The target is the SCP2 domain-containing protein of Hortaea werneckii.

Target sequence: MSLKEDAWPSSAGFDLIADALKDDAQKQDAIKKGGNIFAFTLKNDQGKEESWHIDLKETGTVGKGLAPQGKKPGVTLVLSDVEFAKLISGKANAQNMFMQGKLKIKGNMMAATKLGPILEKAQSKAKL

Starting minibinder: SNNSLIDFLSMFAEPDEYLEKYFDPNDKEGLKKFYKGFIKSFDLSESQTEEFRKIFKLFLSGKMSFDEFLKEFKKFFKKLNQ

Computed backbone of the complex, before any changes:
Amino acid sequence: MSLKEDAWPSSAGFDLIADALKDDAQKQDAIKKGGNIFAFTLKNDQGKEESWHIDLKETGTVGKGLAPQGKKPGVTLVLSDVEFAKLISGKANAQNMFMQGKLKIKGNMMAATKLGPILEKAQSKAKL
Amino acid sequence: SNNSLIDFLSMFAEPDEYLEKYFDPNDKEGLKKFYKGFIKSFDLSESQTEEFRKIFKLFLSGKMSFDEFLKEFKKFFKKLNQ
């Protein structure tokens, strides 16, 4: 089942991440390295917000909402759909996004340190 | 590449090393932009915002060395994660 929402074009990236995690070796590595539930709240060009999560604490799955039912995210990144597209494609300057107030981070900031390698695995799969 | 993302996220683990690497202590405008970005990017309480502002003002006024500022920023940042 697709995680993409047409009103948030960058949400197609969650389908790419989910596809990368279908490989059991990649899934187990991601759980080991991630160790948390990561949420993303994206604002589209009409000002509407929707959320997706990556559970790398237990299940190695990607879903809609801030966390799987009955769970809470360790960290949530809040940014626009356009800026998230830049992060997924590896074209973002994250320091500039932060300095311009385009990236808000809620929760356990140490957990966020684990996102880089995980996103790179998904980007690598998308480039094949 | 994602080098800028990995470097930026290192601030959450090693905030003093990140600031030392990427910010010139004599560049007041760059440091003011960092201050403003920090306030906008994290949901700080009023008391947390005032604590950060006090540390930042002491550094900018010359009453705190850059090394002392890095130490105080690291302490402040770690309290946010508690």

All structures here, and all verdicts on whether an edit strengthens, weakens or maintains binding, are computed rather than measured.

The first mutant adds p.Phe8Ser and p.Asp43Asn to the starting binder, the initial reference, and is predicted to diminish binding greatly. In the reference, Phe8 of helix 1 nestles among target Ala94, Gln95, Phe98 and Leu103, while loop residue Asp43 forms a salt bridge with target Lys104. The mutant cannot be placed reliably, and losing either the ring or the charge could be responsible.

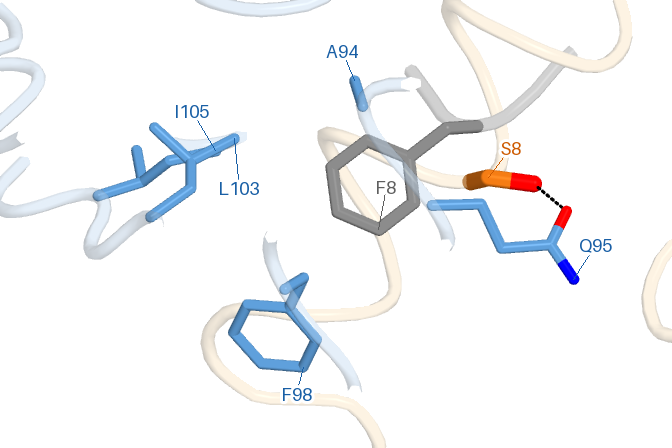
The p.Phe8Ser edit, old side chain gray and new orange, with target Ala94, Gln95, Phe98, Leu103 and Ile105 in blue. Throughout, dashed lines are the polar contacts of just the one model drawn; the text goes by what most predictions agree on, which may be fewer bonds.

Together, p.Asn2Glu and p.Lys36Asp are predicted to be harmless, and the reference stays. The binder's loop residue Asn2 touches target Glu120 and hydrogen-bonds to target Gln123, whereas Glu2 finds no lasting partner, so those contacts seem dispensable. Position 36, in binder helix 3, holds no target contact before or after.

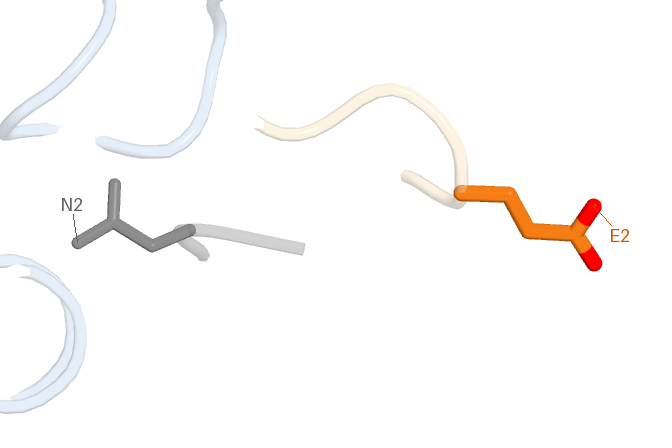
The p.Asn2Glu edit, with the old binder laid onto the new pose and no target residue close enough to draw.

With p.Asn81Ala, the mutant is a poorer predicted binder and is dropped. Asn81, in binder helix 5, rests against target Met109 and hydrogen-bonds to its backbone. Alanine lacks that reach and polarity, which may matter, but the mutant's pose is too uncertain to tell.

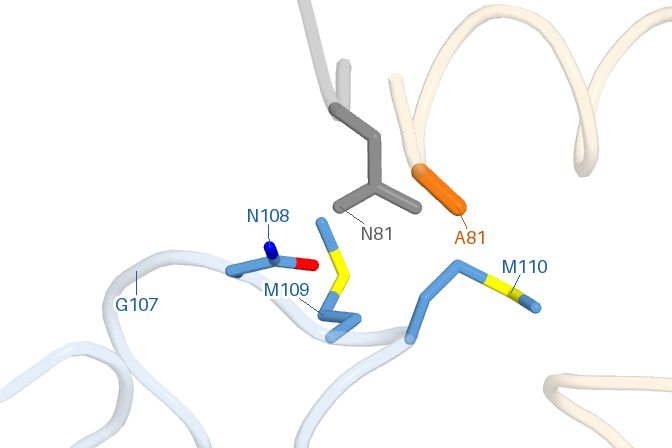
The p.Asn81Ala edit beside target Gly107, Asn108, Met109 and Met110.

The pair p.Leu5Asn and p.Phe8Tyr is predicted to be very harmful and is not kept. Leu5, in binder helix 1, lies against target Leu87, Ala94 and Leu119, next to the patch holding binder Phe8. No dependable pose emerges. Both edits bring polar groups into largely greasy surroundings, a plausible cost that cannot be divided between them.

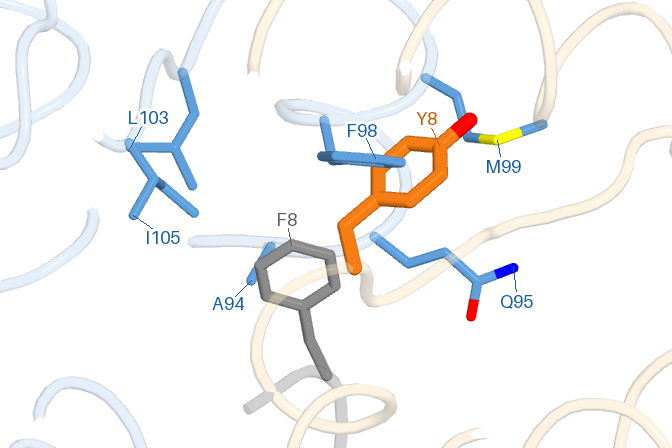
The p.Phe8Tyr edit, laid onto the earlier design's pose, with target residues including Ala94, Gln95, Phe98 and Leu103.

Combining p.Tyr22His with p.Lys33Met is predicted to boost binding, and this mutant becomes the reference. In binder helix 3, Lys33 only grazes target Met99, while Met33 settles against it. Position 22 in helix 2 brushes target Gln95 with either ring. The nonpolar pairing of methionines is a likely explanation, though neither edit is tested alone.

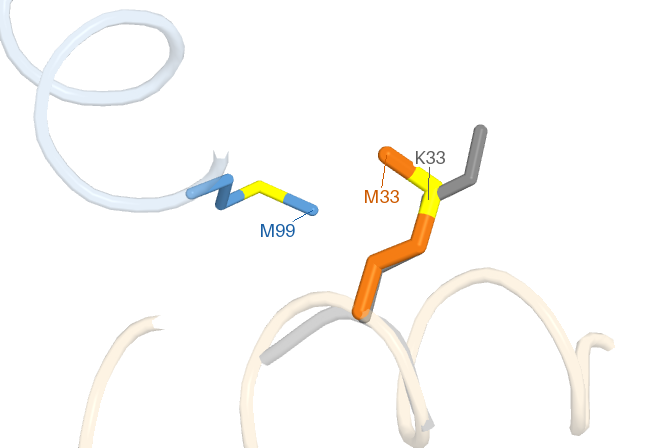
The p.Lys33Met edit next to target Met99.

The edit p.Gly30Lys is predicted to be helpful and is carried forward. Gly30, also in binder helix 3, scarcely reaches target Met99, but Lys30 lies against it. The hydrocarbon stretch of lysine probably covers more of this methionine while leaving the charge in water.

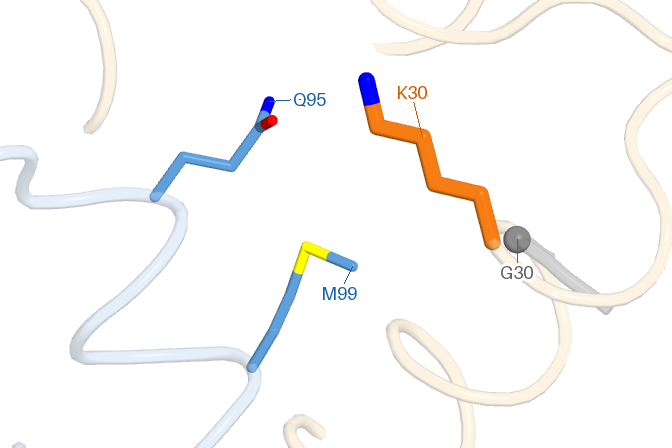
The p.Gly30Lys edit with target Gln95 and Met99.

A mutant carrying p.Ile6Ala, p.Lys40Thr and p.Ser41Gly is a better predicted binder and takes over as the reference. Binder position 6, in helix 1, still meets target Gly116. In helix 3, position 40 trades contact with target Gly101 for a faint touch on target Lys104. Binder Gly41 gives up serine's contacts with target Phe98 and Leu103 but keeps the backbone hydrogen bond to target Ile105. Elsewhere, binder Asn3 gains a backbone hydrogen bond to target Ala94 as binder Ser4 loses its bond there. The smaller side chains may let the binder reseat itself, but no single edit can be credited.

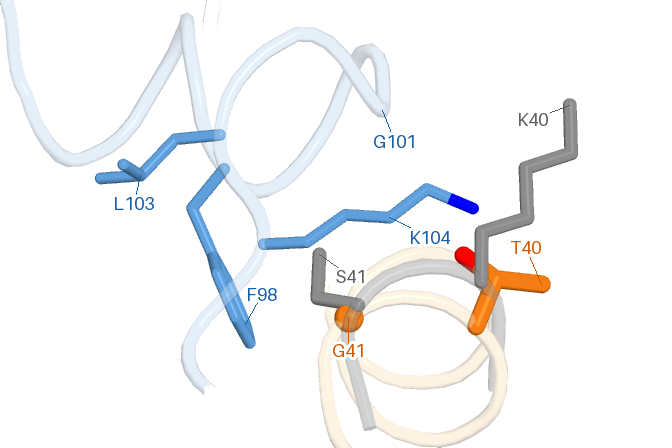
The p.Ser41Gly and p.Lys40Thr edits with target Phe98, Gly101, Leu103 and Lys104.

Introducing p.Leu9Pro and p.Asn81Gly is predicted to diminish binding sharply, so the reference stands. There, binder Leu9 contacts target Ala112 and binder Asn81 contacts target Met110. The mutant has no trustworthy pose. Proline may disrupt helix 1, and glycine removes a side chain at a position where alanine already fares poorly.

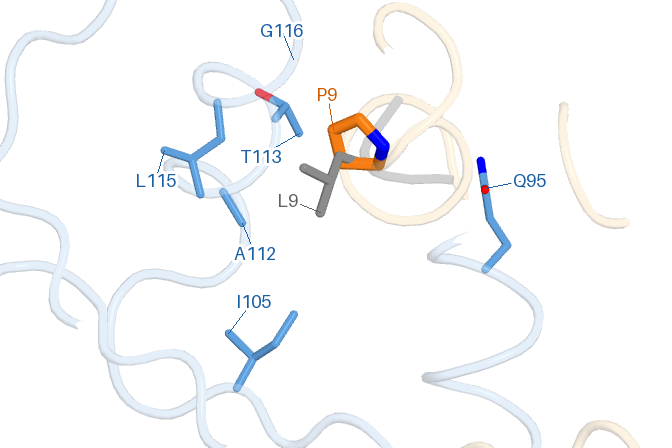
The p.Leu9Pro edit among target residues including Ala112, Thr113, Leu115 and Gly116.

The edits p.Asn3Ile and p.Phe42Leu, both in loops, are predicted to boost binding, and both join the reference. Binder Ile3 keeps the contact with target Asn93 and the backbone bond to target Ala94, and also reaches target Gln95. Binder Leu42 stays against target Phe98 and Met109 but lets go of Ile105. Binder Ser1, Leu5 and Leu9 gain contacts too, so a snugger N-terminal segment may contribute, although the edits are not separated.

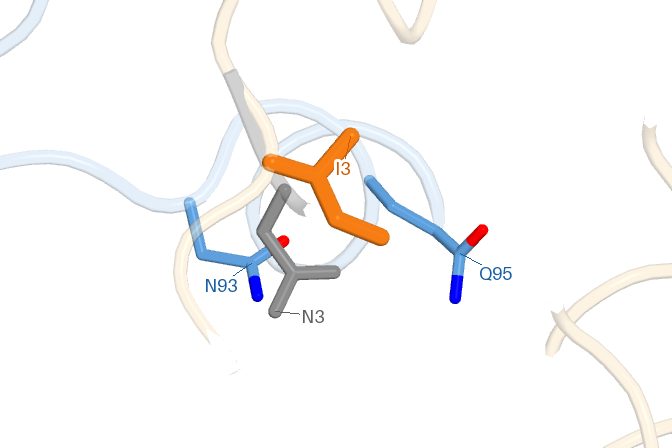
The p.Asn3Ile edit beside target Asn93 and Gln95.

Predicted binding is essentially unchanged by p.Gln48Asp, which is not adopted. Neither side chain at this site in binder helix 4 engages the target.

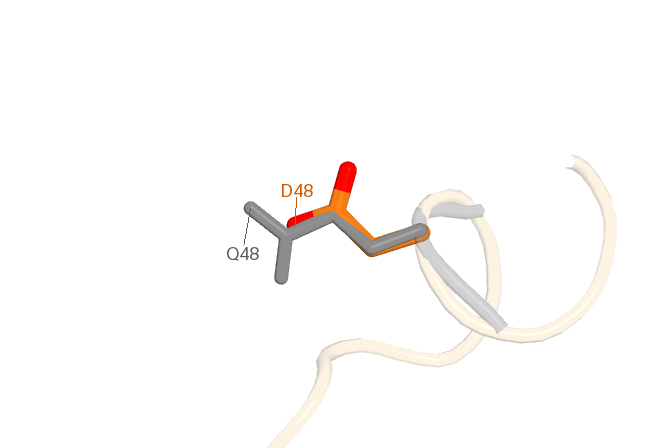
The p.Gln48Asp edit, with no target residue near enough to draw.

The edit p.Ala13Ile is predicted to be neutral, leaving the reference as it is. In binder helix 1, Ala13 touches target Met110, whereas Ile13 leans on target Thr113. The extra bulk appears to move the contact without improving it.

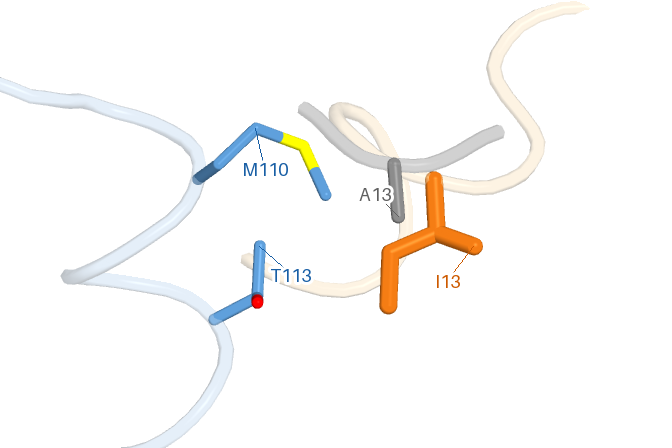
The p.Ala13Ile edit with target Met110 and Thr113.

With p.Ile3Asn and p.Leu9Trp, the mutant is a poorer predicted binder and is set aside. Binder Leu9 touches target Ala112 and Leu115, while Trp9 spreads across target Leu77, Leu103, Ile105, Leu115, Gly116 and Leu119. However, binder Asn3 comes away from the target, and binder Ser1 loses its bond to target Asn93. Since asparagine at position 3 stays attached in an earlier reference, the bulky indole may be displacing the N-terminus, though losing isoleucine could also account for the result.

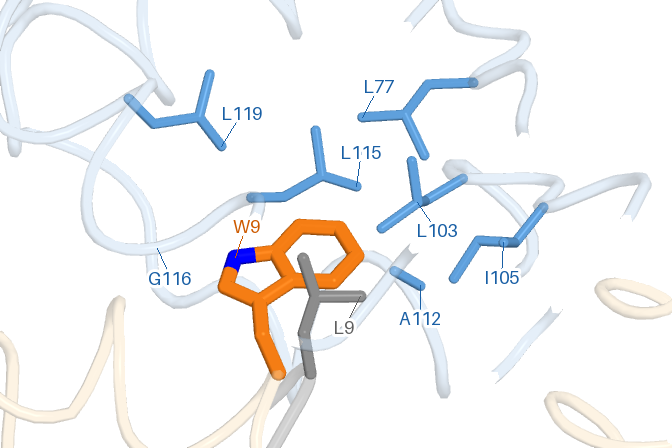
The p.Leu9Trp edit among target residues including Leu77, Leu103, Ile105, Leu115 and Leu119.

On its own, p.Tyr18Phe is predicted to be very harmful, so tyrosine stays. Tyr18, in binder helix 2, both rests against target Gln95 and hydrogen-bonds to it. Phenylalanine preserves the ring contact and lacks only the hydroxyl, which points to that hydrogen bond as an important anchor.

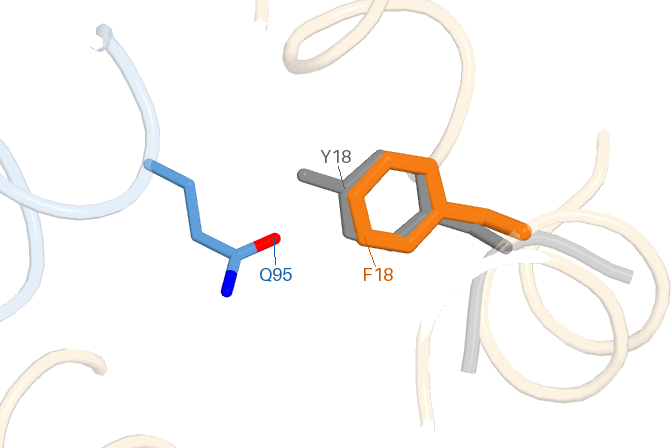
The p.Tyr18Phe edit next to target Gln95.

Pairing p.Leu9Ala with p.Leu42Trp gives a much poorer predicted binder, and neither edit is retained. Binder Ala9 loses target Leu115 and only skims target Ala112 and Thr113. Binder Trp42 holds on to target Met109 but loses Phe98. Alanine may be too short and tryptophan too large for their respective sites, and either could spoil the hydrophobic fit.

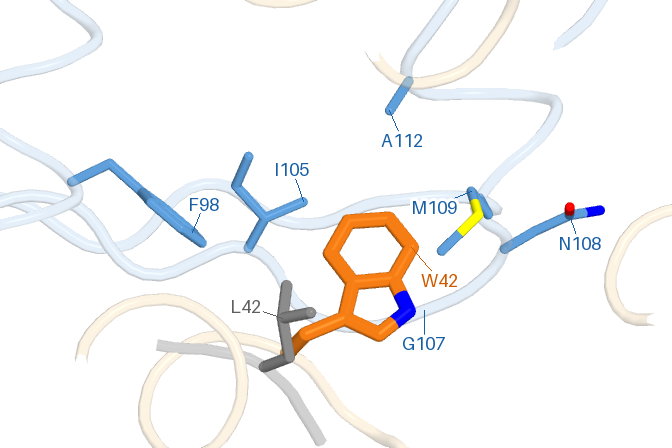
The p.Leu42Trp edit with target residues including Phe98, Ile105, Met109 and Ala112.

The edits p.Lys36Phe and p.Phe38Met, both in helix 3, are predicted to be helpful and enter the reference. Binder Phe36 lightly brushes target Met99, Gln100 and Gly101, where lysine makes no lasting contact, and binder Met38 takes the old ring's place against target Phe98. Elsewhere, binder Ala6, Phe12 and Phe23 regain contacts while Leu5 and Leu9 shed some. These mixed shifts do not clearly explain the gain.

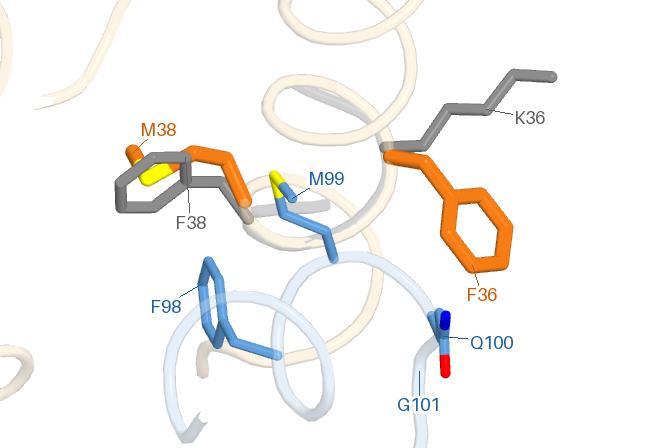
The p.Phe38Met and p.Lys36Phe edits with target Phe98, Met99, Gln100 and Gly101.

The edit p.Ala13Glu is predicted to be harmless but is not taken up. Like alanine, binder Glu13 touches target Met110. Given the similar result with isoleucine, this helix 1 site probably lies at a tolerant rim of the interface.

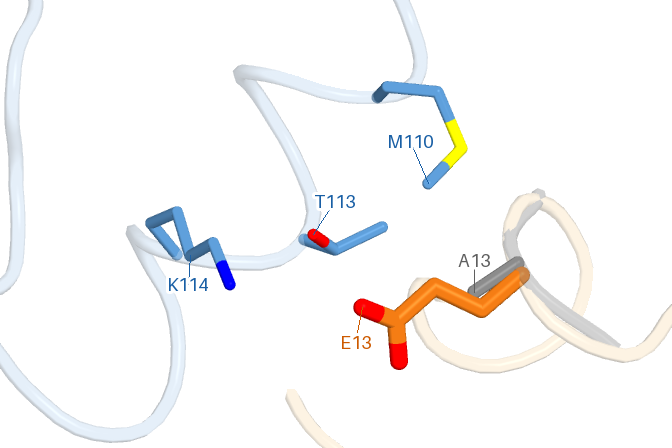
The p.Ala13Glu edit near target Met110, Thr113 and Lys114.

A mutant with p.Phe34Leu is a comparable predicted binder, and the reference holds. Either side chain at this site in binder helix 3 meets target Phe98 and Met99, suggesting that a nonpolar residue serves without being aromatic.

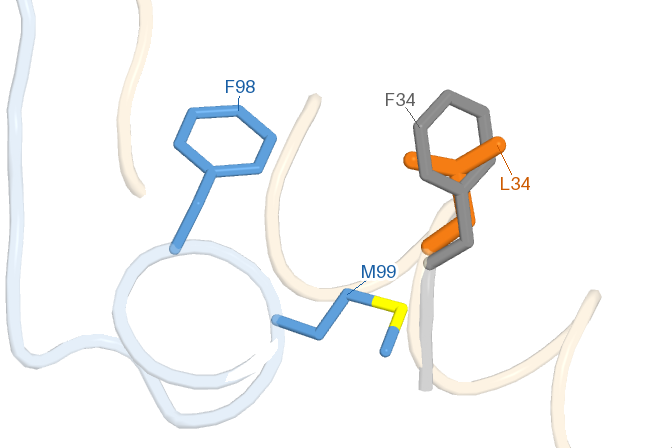
The p.Phe34Leu edit beside target Phe98 and Met99.

Predicted binding stays level with p.Leu60Ile, which is left out. This conservative swap in binder helix 4 has no persistent target contact before or after.

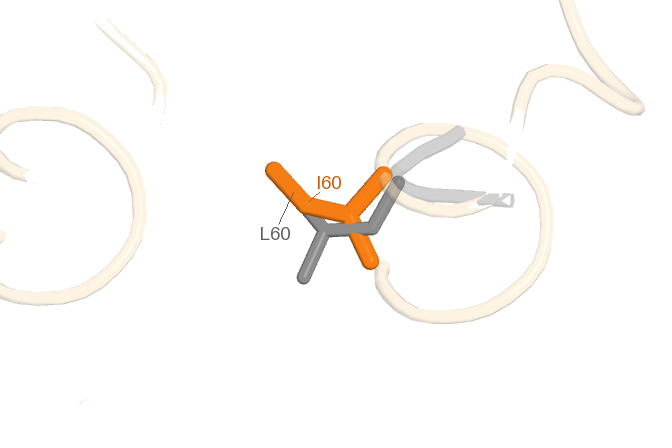
The p.Leu60Ile edit, with no target residue within drawing range.

Jointly, p.Asp7Glu and p.Phe56Ile are predicted to make little difference, and the reference is unchanged. Binder positions 7 (helix 1) and 56 (helix 4) do not engage the target in either form, which probably explains their tolerance.

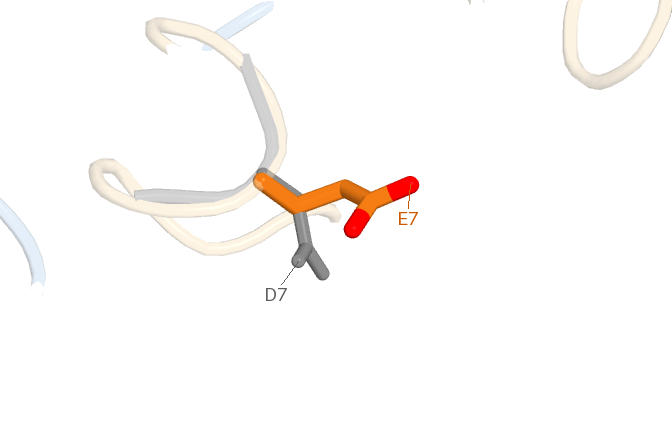
The p.Asp7Glu edit, with no target residue close enough to show.

The best design overall is the reference formed by adding p.Lys36Phe and p.Phe38Met. It also carries p.Asn3Ile, p.Ile6Ala, p.Tyr22His, p.Gly30Lys, p.Lys33Met, p.Lys40Thr, p.Ser41Gly and p.Phe42Leu. It is a far better predicted binder than the start, and its interface is modelled with confidence.

Final sequence: SNISLADFLSMFAEPDEYLEKHFDPNDKEKLKMFYFGMITGLDLSESQTEEFRKIFKLFLSGKMSFDEFLKEFKKFFKKLNQ

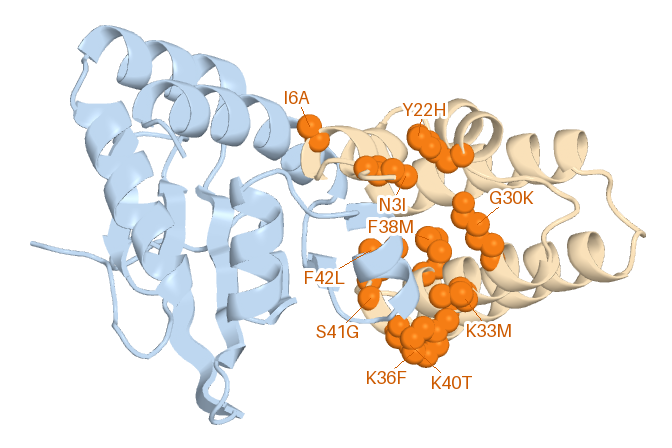
The whole final complex, target pale blue and binder pale orange, with side chains that differ from the start as orange spheres.

Against this target, the predictions favor a close hydrophobic fit held in place by well-positioned hydrogen bonds. Binder Leu5, Phe8, Leu9 and Phe12 cover the nonpolar surface that includes target Leu87, Ala94, Phe98, Ile105, Met109 and Ala112. Medium-sized nonpolar side chains suffice at binder positions 34, 38 and 42, around target Phe98, and long ones at binder 30 and 33 suit target Met99. The clearest single-edit evidence supports binder Lys30, Asn81 and the Tyr18 hydroxyl that bonds to target Gln95. The favored design also has backbone hydrogen bonds from binder Ile3 and Gly41 to target Ala94 and Ile105, respectively, and a salt bridge from binder Asp43 to target Lys106.

The predictions disfavor removing the hydroxyl of binder Tyr18 or trimming Asn81. On the weaker evidence of paired edits, they also argue against polar replacements at binder positions 5 and 8, proline, alanine or tryptophan at 9, tryptophan at 42, and loss of the charge at 43. Binder position 13 and non-contacting sites such as 7, 48, 56 and 60 accept the edits tried, with no predicted gain.